# Mutating a minibinder against a death-on-curing family toxin

The target is a type II toxin-antitoxin system death-on-curing family toxin from a Chloroflexota bacterium.

Target sequence: MAIYLTALDVEALHVFVMERTGNAPASLRDRALLESAVMRPQMAVHYANADLLAQCALLAVGISQAQAFVDGNKRTAFIAADVFLRANGCLFTEDPLEMARRLEAVASRGGSEEETTAGFAQCLRANVILSQFG

Starting binder: MDEEEFKFFFSGKGGLSDEEYDKIDKIFIEEFKKYSKKFKLSPSEQRFFRVIFRLMFKRAKENGLKAIFESFVEVFVYFMKLLKELKDI

Nothing here is measured in the laboratory: both the structures and the effects of mutations are computed predictions.

## 1. F48Y and K84N

In the binder, Phe48 on helix 3 rests against target Leu13 and Phe16, while Lys84 on helix 4 only grazes target Arg20. The double mutant underperforms the starting design in silico. Tyr48 additionally reaches target Ile79, but the binder shifts and its Phe79 loses target Ile79 and Asp82. Asn84 makes no lasting contact. Either mutation could be responsible.

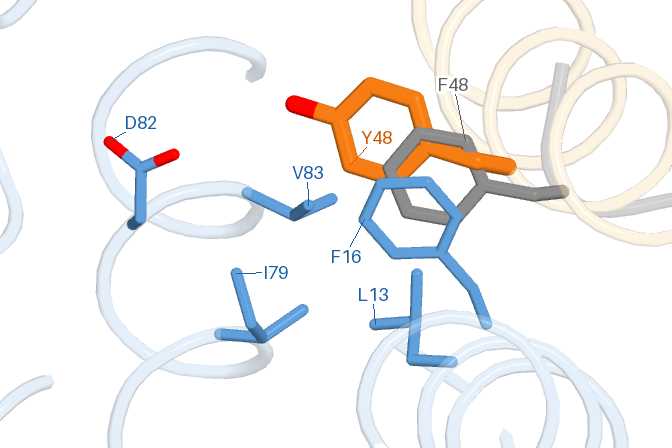
F48Y beside target Leu13, Phe16, Ile79, Asp82 and Val83, with the old side chain gray, the new one orange and target residues blue. Here and below, any dashes link polar atoms that lie close in one sampled model; the text follows the consensus of the predictions, so the two can differ.

## 2. S44A and I89Q

Binder Ser44, on helix 3, touches target Val15 and hydrogen-bonds to Glu19; the binder's C-terminal Ile89 lies against target Arg101. Computed binding goes up, and this mutant becomes the running best. Ala44 retains Val15 without the hydrogen bond, and Gln89 only brushes target Leu97 and Arg101. The contacts offer no clear explanation, though alanine may stabilize the helix and glutamine may suit an exposed terminus.

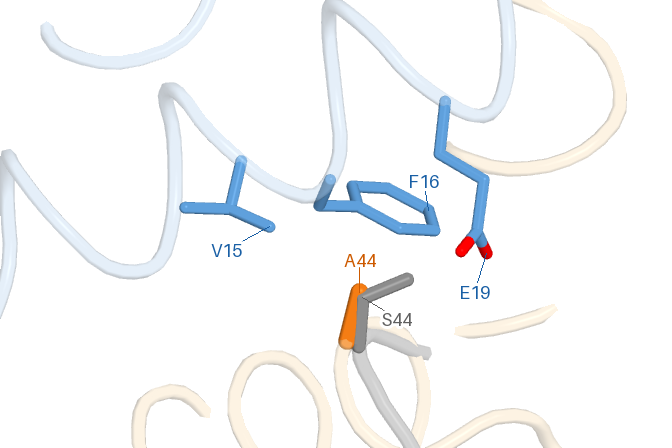
S44A with target Val15, Phe16 and Glu19.

## 3. F48Y

Binder Phe48, still against target Leu13 and Phe16, now changes alone. The result is a predicted loss. Tyr48 keeps both partners, but the binder moves and its Phe79 separates from target Ile79, Asp82 and Val83. The added hydroxyl probably fits poorly in this hydrophobic patch, displacing the neighboring helix.

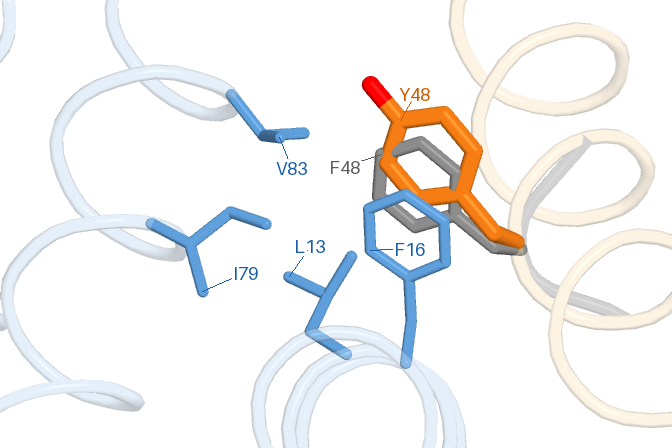
F48Y among target Leu13, Phe16, Ile79 and Val83.

## 4. M80E

Met80, on binder helix 4, lies against target Phe16 and Arg20, and its backbone hydrogen-bonds to the latter. Computed binding falls sharply. Glu80 forms a salt bridge with Arg20 but gives up Phe16, suggesting that an ion pair cannot replace nonpolar packing here.

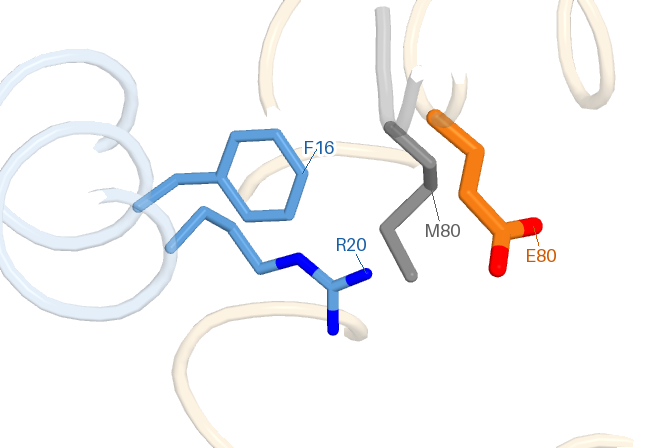
M80E beside target Phe16 and Arg20.

## 5. E45F and L82A

Binder Glu45, on helix 3, touches target Phe16 and sits near the like-charged Glu19. Binder Leu82, on helix 4, meets target Ile79 and Pro96. This mutant is expected to be a much weaker binder. No reliable binding position emerges, so its contacts cannot be read. Alanine may leave a gap, or phenylalanine may crowd the interface.

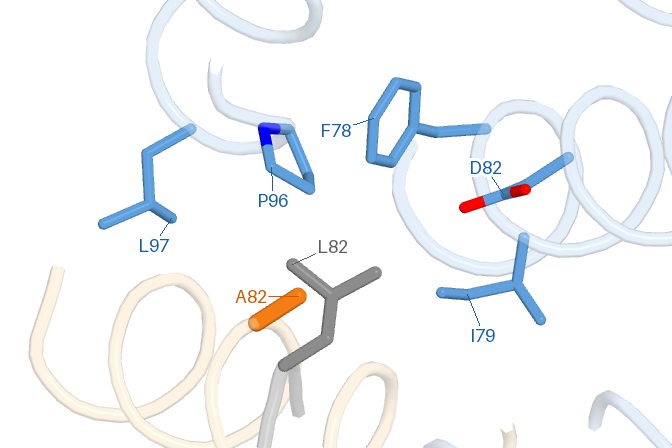
L82A, superimposed on the earlier design's pose, with target Phe78, Ile79, Asp82, Pro96 and Leu97.

## 6. E45L and Q89H

Binder Glu45 again starts against target Phe16, and Gln89 lightly touches target Leu97 and Arg101. A large predicted loss follows. Leu45 keeps Phe16, while His89 has no persistent partner. Binder Phe79 loses target Asp82 and Arg86, and binder Met80 loses Phe16. Removing the repulsion with target Glu19 apparently does not offset this loosening, which cannot be assigned to either mutation.

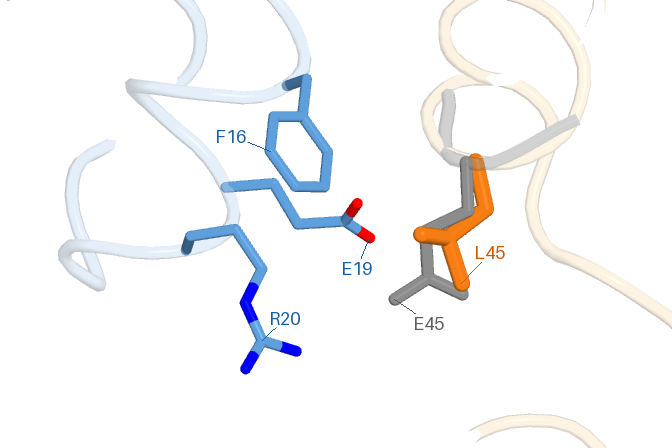
E45L near target Phe16, Glu19 and Arg20.

## 7. R47N and F48L

On binder helix 3, Arg47 contacts target Ala12, and Phe48 contacts target Leu13 and Phe16. The mutant underperforms badly in silico, and the model cannot place it with confidence. Both side chains shrink, plausibly removing support against the same target helix, but their effects are not separated.

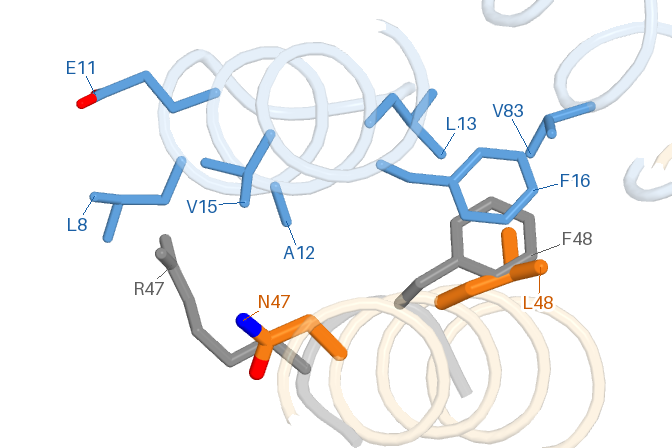
R47N and F48L opposite target Leu8, Glu11, Ala12, Leu13, Val15, Phe16 and Val83.

## 8. M80Y

Binder Met80, which covers target Phe16 and Arg20, becomes aromatic. Computed binding goes down. Tyr80 loses Phe16 and scarcely reaches Arg20. Like glutamate, the rigid ring seems unable to reproduce the fit of flexible, nonpolar methionine.

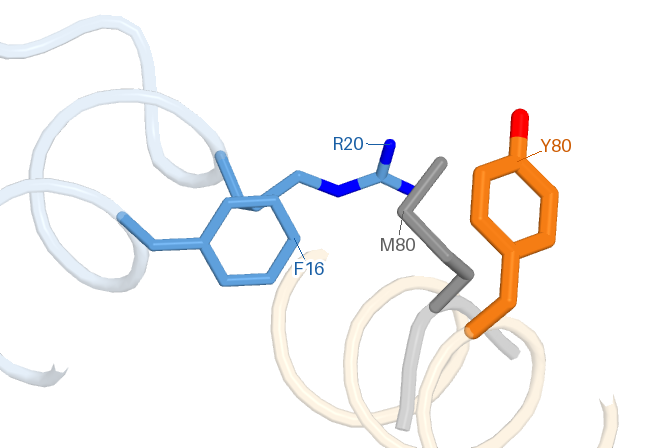
M80Y with target Phe16 and Arg20.

## 9. L65M and I68K

Both positions lie in a binder loop, where Leu65 grazes target Phe133 and Ile68 rests against it. The pair yields a predicted gain and joins S44A and I89Q in the running best. Met65 now packs against Phe133, while Lys68 has no stable target contact. Methionine may reach the ring more comfortably, with lysine suiting the solvent, but neither is tested alone.

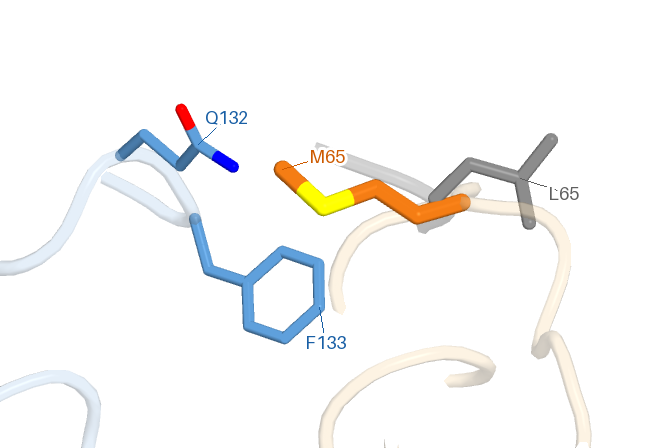
L65M beside target Gln132 and Phe133.

## 10. K58R and L83F

Lys58, on binder helix 3, touches target Ile3. Leu83, on helix 4, sits among target Phe16, Val17, Arg20 and Ile79. Much weaker binding is predicted. Both replacements keep these partners, but binder Phe79 loses target Ile79 and binder Leu86 loses target Phe78. The bulkier Phe83 may push its neighbors away, although Arg58 could also contribute.

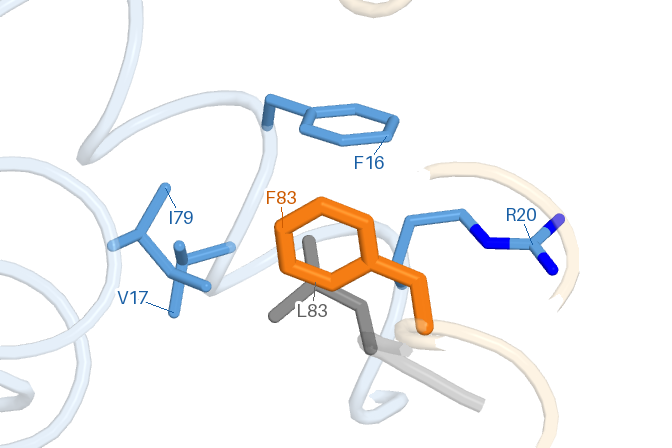
L83F among target Phe16, Val17, Arg20 and Ile79.

## 11. R54M and Q89L

Arg54, on binder helix 3, forms a salt bridge with target Asp9, while binder Gln89 brushes target Leu97. This mutant is expected to bind more weakly. Leu89 finds target Glu104, but Met54 has no lasting partner. A salt bridge between binder Glu45 and target Arg20 also disappears, while another forms between binder Glu70 and target Arg86. Losing the Asp9 pairing is a plausible, unisolated cause.

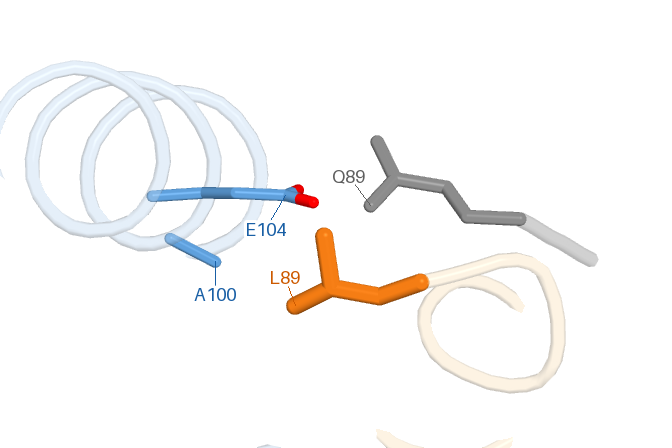
Q89L near target Ala100 and Glu104, with the old binder superimposed on the new pose.

## 12. F48Y

In the present running best, binder Phe48 contacts target Val83 as well as Leu13 and Phe16. With tyrosine there, computed binding drops steeply. The model finds no dependable arrangement for the complex, consistent with a hydrophobic site that accommodates the hydroxyl poorly.

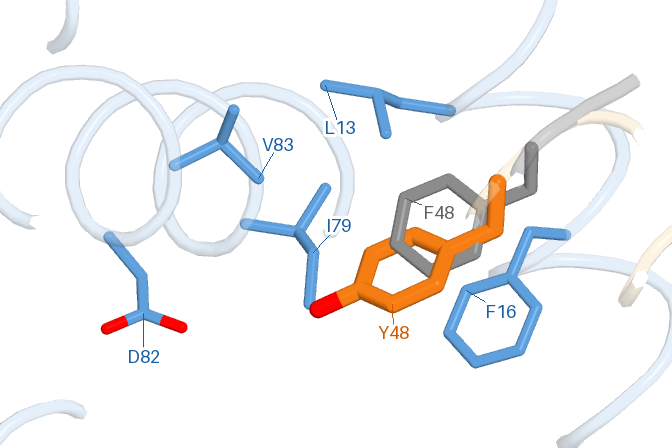
F48Y with target Leu13, Phe16, Ile79, Asp82 and Val83.

## 13. F8K and F48P

Phe8, on binder helix 1, has no regular contact with the target, whereas Phe48 meets target Leu13, Phe16 and Val83. The predicted loss is large. Lys8 likewise stays off the interface, and Pro48 retains only Phe16. Proline probably both empties the site and distorts helix 3, though an effect of Lys8 on the binder's fold cannot be excluded.

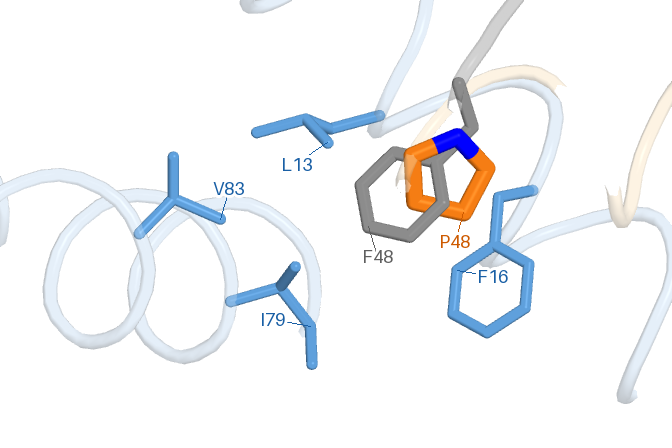
F48P facing target Leu13, Phe16, Ile79 and Val83.

## 14. L83S

Binder Leu83 contacts target Phe16, Val17, Arg20 and Ile79. The serine mutant outperforms the running best in silico and replaces it. Ser83 gives up Val17 and Ile79 but keeps Phe16 and hydrogen-bonds to Arg20. Binder Phe48 now reaches target Ile79, binder Leu82 gains target Leu97, and the backbone of binder Met80 bonds to Arg20. A small polar residue may let the helices settle closer, which would also fit the loss predicted for the Phe83 mutant.

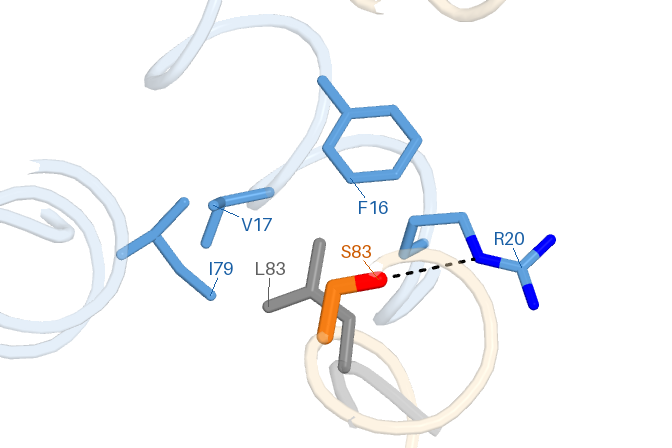
L83S with target Phe16, Val17, Arg20 and Ile79.

## 15. R59Y

Arg59, on binder helix 3, touches target Ile3, Asn88 and Gly89. Computed binding is essentially unchanged, so the running best keeps arginine. Tyr59 adds target Ala87 and Phe133, but binder Ser83 loses its hydrogen bond to target Arg20. These changes may cancel, or the extra contacts may matter little.

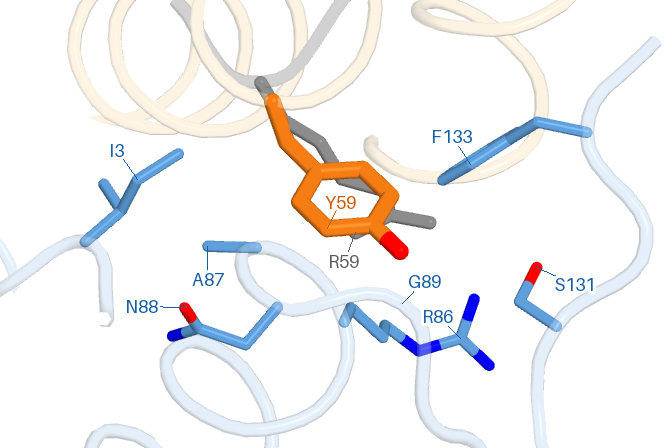
R59Y near target Ile3, Arg86, Ala87, Asn88, Gly89, Ser131 and Phe133.

## 16. F48Y and F79N

Binder Phe48 now meets target Leu13, Phe16, Ile79 and Val83, while Phe79, on binder helix 4, spans target Ile79, Asp82, Val83 and Arg86. The mutant is expected to be a far weaker binder. Tyr48 keeps its partners, but Asn79 merely grazes Arg86, and binder Tyr78 loses its hydrogen bond to target Asp82. Removing the ring at 79 probably hollows out the interface, although F48Y is already unfavorable alone.

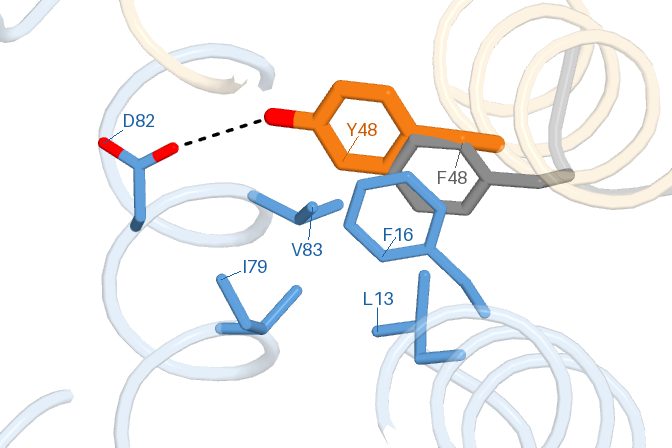
F48Y beside target Leu13, Phe16, Ile79, Asp82 and Val83.

## The resulting design

The best design is mutant 14, carrying S44A, L65M, I68K, L83S and I89Q. It far outperforms the starting design in silico, and its interface is predicted with confidence.

Final binder: MDEEEFKFFFSGKGGLSDEEYDKIDKIFIEEFKKYSKKFKLSPAEQRFFRVIFRLMFKRAKENGMKAKFESFVEVFVYFMKLSKELKDQ

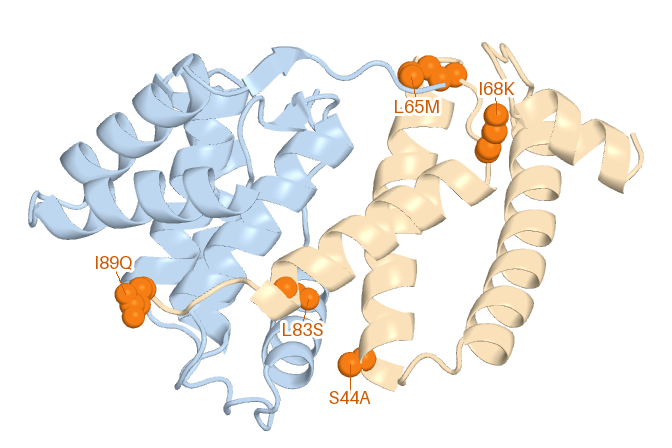
The final complex, with the target pale blue, the binder pale orange and side chains that differ from the start as orange spheres.

## What the target asks of a binder

The predictions favor nonpolar coverage of target Leu13, Phe16, Ile79 and Val83 by binder helices 3 and 4. The evidence is firmest for phenylalanine at binder position 48 and methionine at 80. Binder Phe79 and Leu82 also appear important, though each is changed only alongside another mutation.

Around this core, the predictions favor a small polar residue at binder position 83, facing target Arg20. The best design also pairs binder Arg54 with target Asp9, Glu45 with target Arg20 and Tyr78 with target Asp82. Ala44 with Gln89, and Met65 with Lys68, are supported as pairs, while position 59 accepts arginine or tyrosine.

The changes to avoid are tyrosine at binder position 48, glutamate or tyrosine at 80 and, less certainly, smaller residues at 48, 79 or 82, hydrophobic replacements at 45 and extra bulk at 83. A new salt bridge or peripheral contact is not expected to compensate for disturbing the core.